The target is a DUF1033 family protein from Macrococcus armenti.

Target sequence: MFEVVTIRTEYEGWWLFDDLWESVTDYQCFSSIQSAELYYMKRLEKLRERYKNEQIGKYNIHAFYNNCELEYCEDCGEDVQIFHSLIVFKDKKAYNMPF

Starting binder sequence: QTAEEEEAEEVIFRFYRHWLRKLKRGKLTLEEVIEEFREAIQSLLEEEEFQSPGVRRFILREAEKYIEQFRKIAAQ

Modelled complex:
């Protein structure tokens, strides 16, 4: 089972913190890698249209952001950068999608 | 301060924020926060861009400063 997931967090998604599922903003699952790849490429295109900045990290996970999208963190007393990260899971494990 | 140290510092601070929230919200004990934070720092030390001895020493030093912050906060 392949899951194509977008999360909205105060960190780059490739750190895969255990509470990431609480931050899901887009989700689709597929039985085939081919269908997952098609959706993944569509998501990449959409995210690149919406966000000006893109970083690629562990597991080839893409994190997107706009410098002006900040949230005040009451626990730490400062504004924090918001990231939107596209992650693929295969059987609940991070799956390294080619480019 | 080098470019690698600046980059590491930003990531370490993001880690600190993550576990600070768990500590303040009572999701984890102080001991659990320190243990998980140290595990995350070990994962960071495995990144290719942070392999020089000076950068690794910097990362470990910064991490210990944040661990002391966790202790101070838990003591309040």
């Amino acid at each position: 089972m392949f899951e194509v997931v977008t999360i909205r967090t105060e960190y780059e998604g490739w750190w895969l913190f255990d509470d990431l599922w609480e931050s899901v903003t887009d989700y689709q699952c597929f039985s085939s890698i081919q269908s997952a790849e098609l959706y993944y490429m569509k998501r990449l295109e959409k995210l690149r249209e919406r966000y000006k900045n893109e970083q690629i990290g562990k597991y080839n996970i893409h994190a997107f952001y706009n410098n002006c999208e900040l949230e005040y963190c009451e626990d730490c007393g400062e504004d924090v950068q918001i990231f939107h990260s596209l992650i693929v899971f295969k059987d609940k494990k991070a799956y390294n999608m080619p480019f | 301060q080098t470019a690698e140290e600046e980059e590491a510092e930003e990531v370490i601070f993001r880690f600190y924020r993550h576990w600070l929230r768990k500590l303040k919200r009572g999701k984890l004990t102080l001991e659990e926060v320190i243990e998980e934070f140290r595990e995350a720092i070990q994962s960071l030390l495995e990144e290719e861009e942070f392999q020089s001895p000076g950068v690794r020493r910097f990362i470990l030093r910064e991490a210990e400063k944040y661990i002391e912050q966790f202790r101070k906060i838990a003591a309040q």

All structures and binding effects described here are computed rather than measured, and may be mistaken.

Q: What does p.Phe15His do in the binder's first helix?

A: Predicted binding is much weaker. Phe15 rests against the target's Trp15 and Phe17, whereas the mutant cannot be placed reliably on the target. A smaller, more polar ring probably suits this aromatic patch poorly. The starting design remains the incumbent, the best so far.

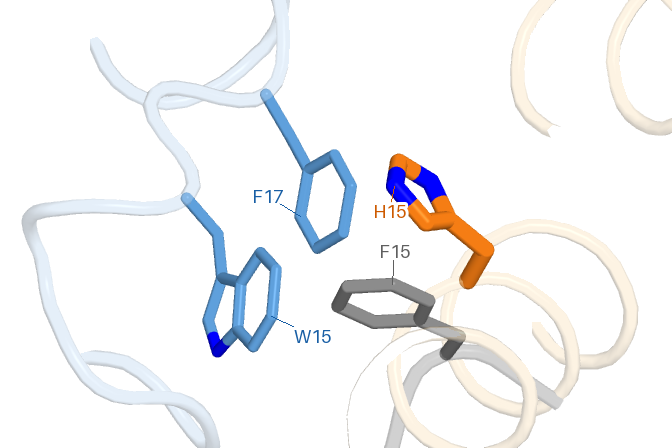
Binder p.Phe15His beside target Trp15 and Phe17, with the old side chain gray, the new one orange and target residues blue. Each close-up shows one of several predicted models, with close polar atoms joined by dashes; only those that persist from model to model count as bonds in the text.

Q: How does p.Glu47Arg fare in the loop after the binder's second helix?

A: It is predicted to impair binding and is dropped. Glu47 forms a salt bridge with the target's Lys58. The mutant's position is uncertain, but exchanging that attraction for neighboring positive charges is a plausible cause.

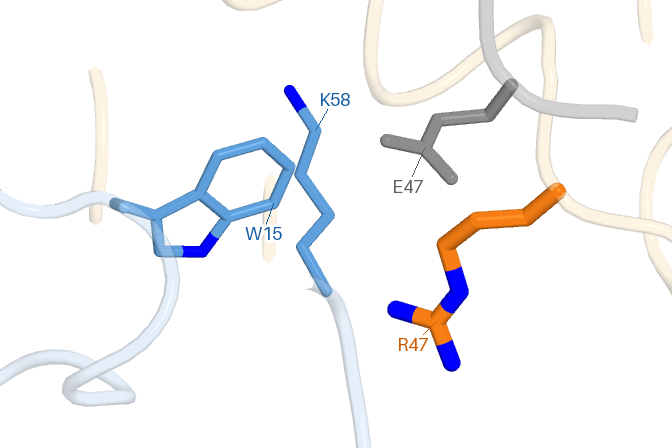
Binder p.Glu47Arg with target Trp15 and Lys58.

Q: What follows from p.Arg25His in the first helix?

A: The replacement is predicted to be tolerated, and the incumbent stays. Arg25's salt bridge with the target's Asp75 becomes a hydrogen bond from histidine, suggesting that a polar partner suffices here.

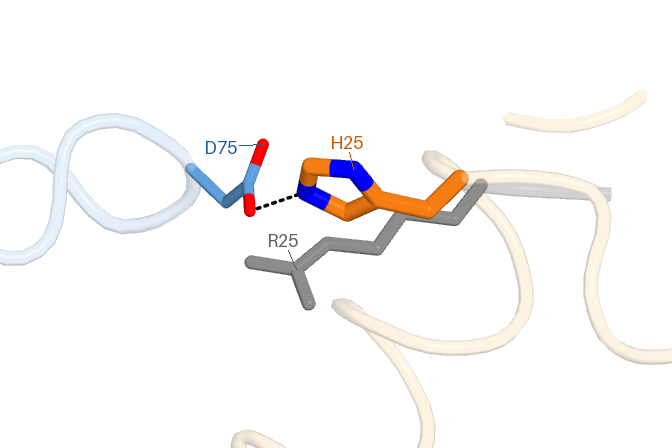
Binder p.Arg25His with target Asp75.

Q: What about p.Phe15Val + p.Arg17Lys + p.Lys24Ala + p.Leu44His, across the first two helices?

A: This mutant comes out behind in the prediction and is discarded. In the incumbent, binder Phe15 and Leu44 meet target Trp15, while Arg17 and Lys24 hydrogen-bond to the backbone of target Glu10 and Asp75, respectively. No dependable complex emerges for the mutant. Loss of hydrophobic cover may matter, but no single replacement can be blamed.

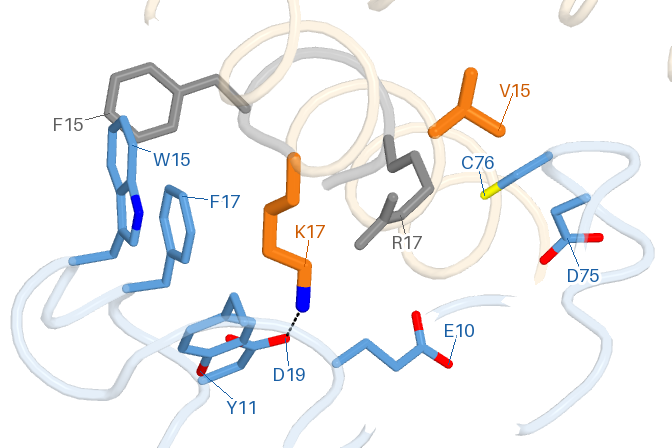
Binder p.Arg17Lys + p.Phe15Val with target Glu10, Trp15, Phe17, Asp75, Cys76 and nearby residues.

Q: How does p.Arg17Asn affect the first helix's contacts?

A: Predicted binding is much stronger, and this mutant becomes the incumbent. Arg17 reaches the target's Glu10 backbone and lies against Cys76 and Val80. Asn17 keeps only Cys76 from that set and hydrogen-bonds to target Glu78.

Elsewhere, binder Ser43 gains contact with target Trp15. Target Asp18 loses its salt bridge with binder Lys22, but also its unfavorable closeness to binder Glu36. The short amide may let the binder settle differently.

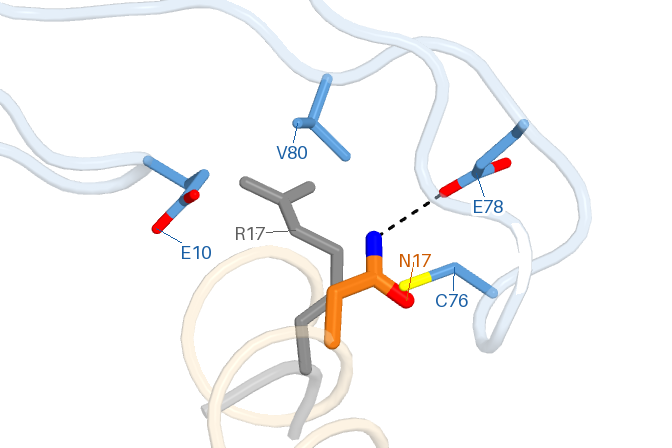
Binder p.Arg17Asn with target Glu10, Cys76, Glu78 and Val80.

Q: What happens with p.Glu47Met in the loop?

A: It is predicted to be advantageous and is carried forward. Glu47 now touches target Trp15 as well as pairing with Lys58. Methionine keeps the Trp15 contact, and binder Glu46 takes over the salt bridge. A nonpolar chain probably suits the tryptophan better, without placing a positive charge beside Lys58 as arginine would.

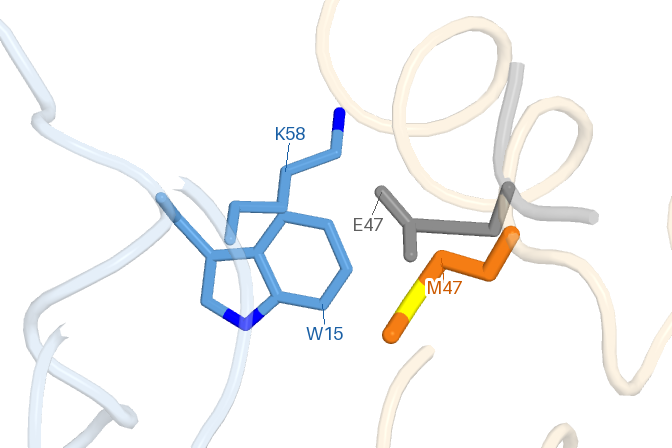
Binder p.Glu47Met with target Trp15 and Lys58.

Q: Does p.Arg21Lys matter in the first helix?

A: Predicted binding is about the same, so the incumbent stands. Both side chains form a salt bridge with target Glu10 and lie against Asp75, and lysine also touches Cys73. Either positive group seems adequate.

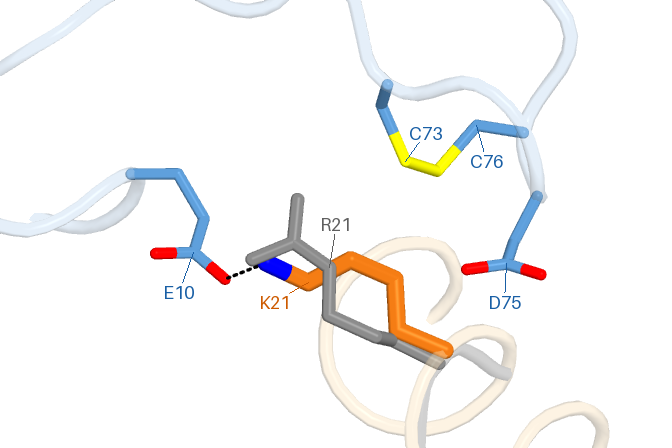
Binder p.Arg21Lys with target Glu10, Cys73, Asp75 and Cys76.

Q: And p.Lys24Arg, a turn further along?

A: This is predicted to be tolerated, and it is not adopted. Like lysine, arginine leans on target Asp75 and hydrogen-bonds to its backbone, as one might expect of another long, basic side chain.

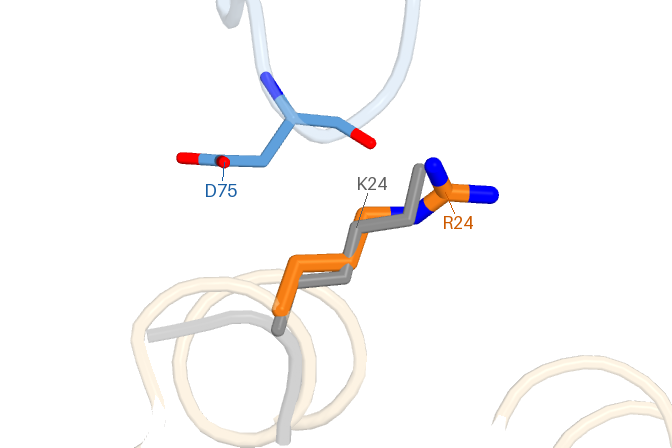
Binder p.Lys24Arg with target Asp75.

Q: What is the effect of p.Arg14Ile in the first helix?

A: The mutant falls far behind in the prediction and is rejected. Arg14 pairs with target Glu12 and rests against Phe83. Isoleucine does neither, touching target Tyr11 instead, and binder Glu46 loses its bridge to Lys58. The site appears to need arginine's reach, its charge or both.

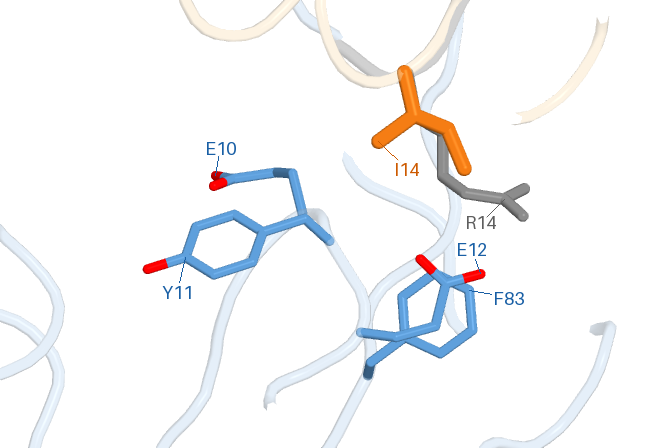
Binder p.Arg14Ile with target Glu10, Tyr11, Glu12 and Phe83.

Q: How does p.Lys22Leu compare, in the same helix?

A: Predicted binding is weaker, so Lys22 stays. In the incumbent it forms a salt bridge with target Asp19, which leucine only grazes. Binder Glu46 again loses its pairing with target Lys58. An uncharged side chain likely has little to offer this acidic loop.

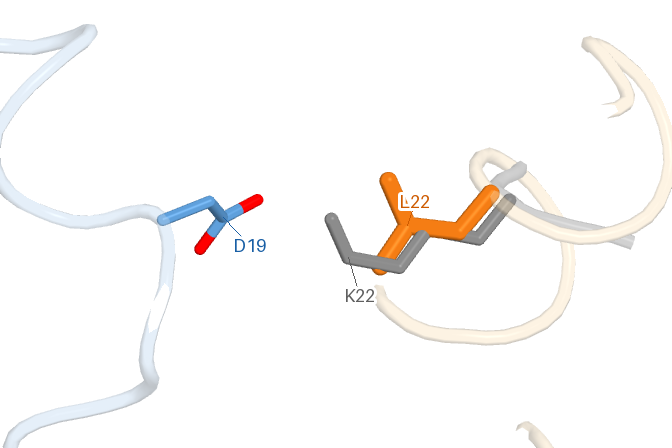
Binder p.Lys22Leu with target Asp19.

Q: What does the first helix make of p.Phe15Leu?

A: It is predicted to be severely damaging and is dropped. Leucine still meets target Trp15 and Phe17, but binder Asn17 loses its hydrogen bond to Glu78, His18 leaves target Tyr11, and Ala40 leaves target Phe17. Considering histidine too, the inference is that phenylalanine's large, flat, nonpolar ring helps seat the whole binder.

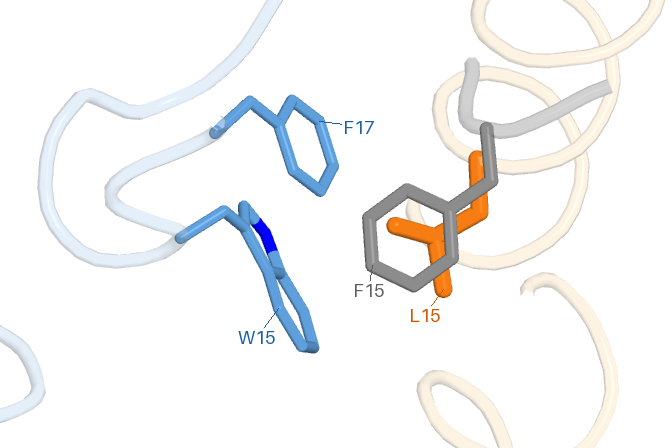
Binder p.Phe15Leu with target Trp15 and Phe17.

Q: What comes of p.Phe13Gln + p.His18Tyr + p.Arg21Lys + p.Glu48Pro, in the first helix and the loop?

A: Together they are predicted to improve binding, and all enter the new incumbent. Tyr18 keeps histidine's contacts with target Tyr11 and Phe17 and extends to hydrogen-bond with Asp19. Gln13 only skims target Glu78, which Phe13 lay against. Lys21 keeps the Glu10 bridge and adds Cys73, while neither Glu48 nor Pro48 holds a lasting target contact.

Binder Met47 also gains contact with target Lys58, and Ala40 eases away from Phe17. Tyrosine is a plausible contributor, especially as p.Arg21Lys alone was neutral, but no mutant isolates it.

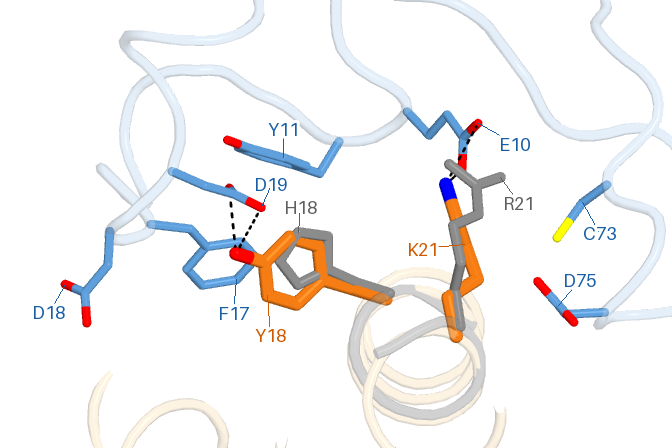
Binder p.His18Tyr + p.Arg21Lys with target Glu10, Tyr11, Phe17, Asp18, Asp19, Cys73 and Asp75.

Q: What does p.Arg57Ala do in the third helix?

A: The prediction is essentially unchanged, as fits a position where neither side chain steadily touches the target. The incumbent is kept.

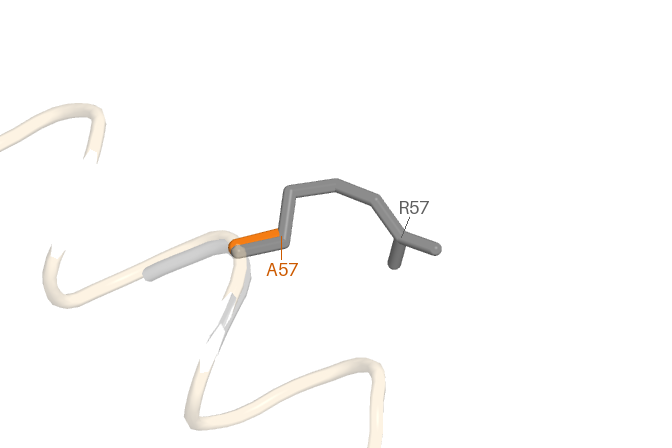
Binder p.Arg57Ala, with no target residue near enough to draw.

Q: How does p.Ala40Ser fare in the second helix?

A: It comes out level in the prediction and is not retained. Both small residues just brush target Phe17. Binder Glu36 no longer sits near the like-charged target Asp18, but this brings no evident benefit.

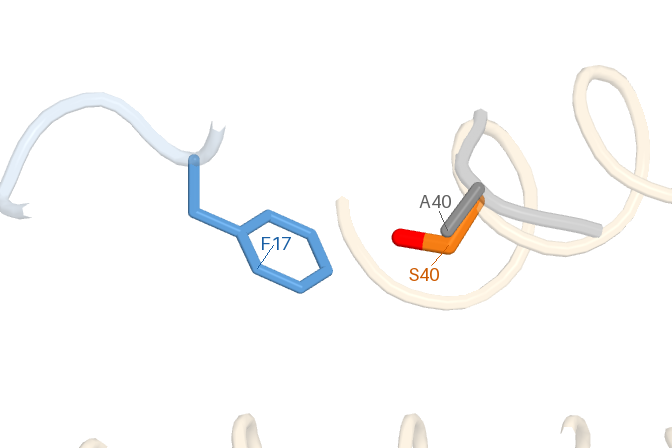
Binder p.Ala40Ser with target Phe17.

Q: What about p.Leu44Ala, further along that helix?

A: The replacement is predicted to be tolerated, and the incumbent is unchanged. Alanine still touches target Trp15, so leucine's extra bulk seems dispensable.

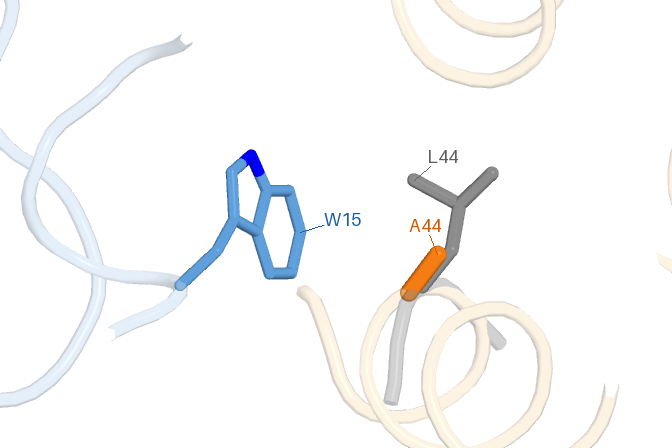
Binder p.Leu44Ala with target Trp15.

Q: What results from p.Asn17Ile + p.Leu20Phe + p.Arg25Lys + p.Met47Glu, in the first helix and the loop?

A: The combination is predicted to impair binding and is set aside. Ile17 touches target Cys76 and Val80 but cannot supply asparagine's hydrogen bond to Glu78. Phe20 presses on target Asp75 and Cys76, which leucine scarcely reaches. Meanwhile Lys25 lacks arginine's bridge to Asp75, Lys21 loses contact with that residue, and Lys24 loses its backbone hydrogen bond.

Glu47 touches target Trp15 and Lys58 as methionine does, though it reverses an earlier favorable replacement. The lost polar contacts may outweigh the added packing, but the individual effects cannot be separated.

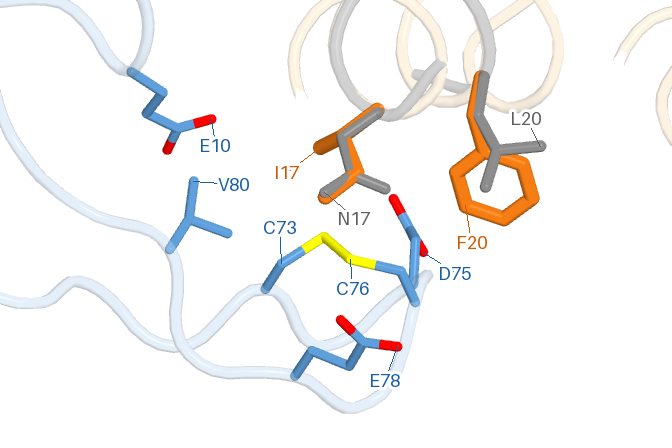
Binder p.Asn17Ile + p.Leu20Phe with target Glu10, Cys73, Asp75, Cys76, Glu78 and Val80.

Q: Does p.Phe70Leu matter in the third helix?

A: Predicted binding holds about steady. Neither residue has a persistent target contact, and Phe70 is kept.

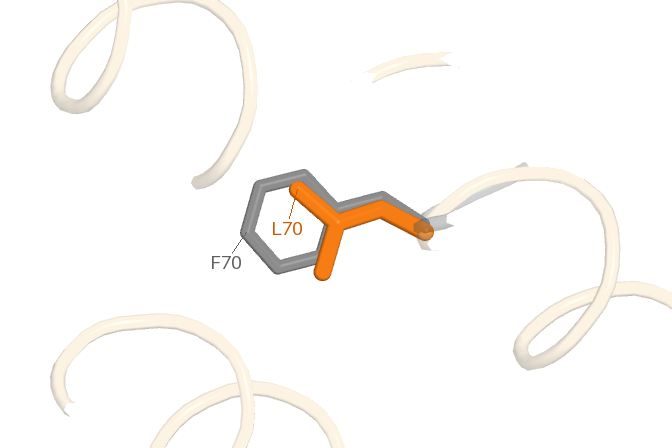
Binder p.Phe70Leu, with no target residue near enough to draw.

Q: And p.Glu68Ala, close by?

A: This is predicted to be neutral and is not carried forward. Neither glutamate nor alanine engages the target consistently, so the charge seems unimportant to the interface.

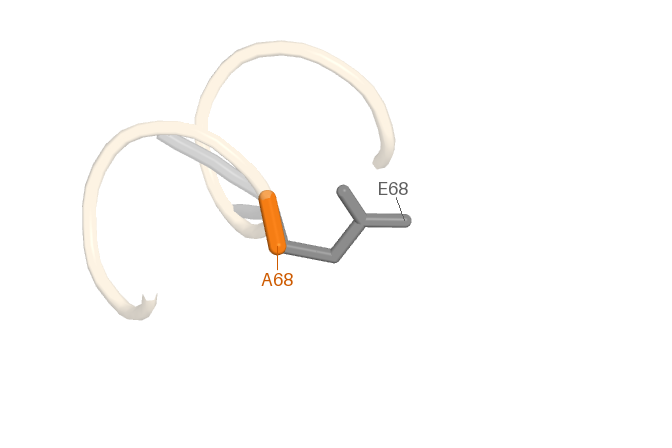
Binder p.Glu68Ala, with no target residue near enough to draw.

Q: How does p.Phe15Leu behave now that the incumbent carries Tyr18?

A: Predicted binding is weaker, though less drastically than before, and Phe15 stays. Leucine keeps target Trp15 but loses Phe17. Binder Ser43 and Met47 also come away from Trp15, and separating Glu36 from target Asp18 does not compensate. Again, phenylalanine seems to support contacts beyond its own.

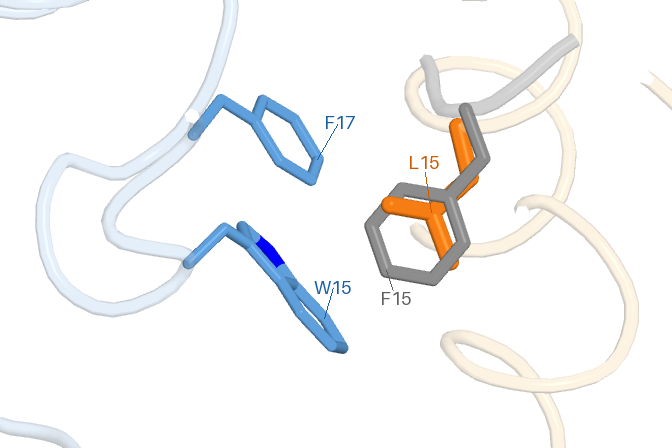
Binder p.Phe15Leu with target Trp15 and Phe17.

The best design overall carries p.Phe13Gln + p.Arg17Asn + p.His18Tyr + p.Arg21Lys + p.Glu47Met + p.Glu48Pro. It comes out far ahead of the start in the prediction, with a confidently modelled interface.

Final binder sequence: QTAEEEEAEEVIQRFYNYWLKKLKRGKLTLEEVIEEFREAIQSLLEMPEFQSPGVRRFILREAEKYIEQFRKIAAQ

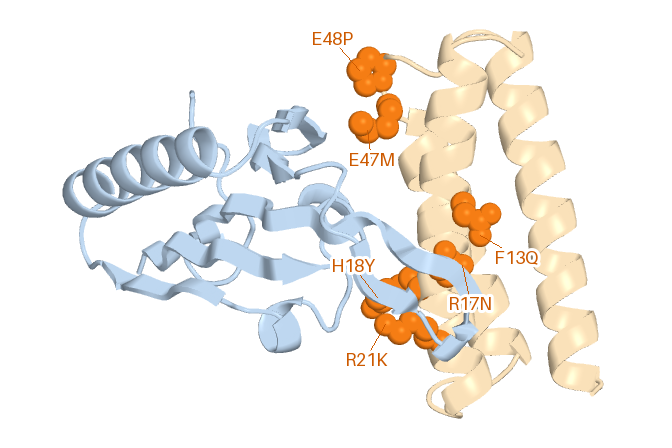
The whole final complex, with the target pale blue, the binder pale orange and side chains that differ from the start as orange spheres.

The predictions favor a binder that covers the target's Trp15 and Phe17 with nonpolar side chains. Binder Phe15 is central, supported by Val11, Trp19, Ser43, Leu44 and Met47, although position 44 can be as small as alanine. Tyr18 reaches target Tyr11, Phe17 and Asp19, but its support comes only from a combined mutant.

Around this patch, the predictions favor polar partners for the target's acidic residues: Arg14 for Glu12, Lys22 for Asp19, lysine or arginine at 21 for Glu10, and the short Asn17 for Glu78. Target Asp75 accepts lysine or arginine at binder position 24 and arginine or histidine at 25. The third-helix positions tested make little difference.

The predictions argue against a smaller or more polar residue at binder position 15, aliphatic replacements for Arg14 or Lys22, and a positive charge at 47, beside the target's Lys58.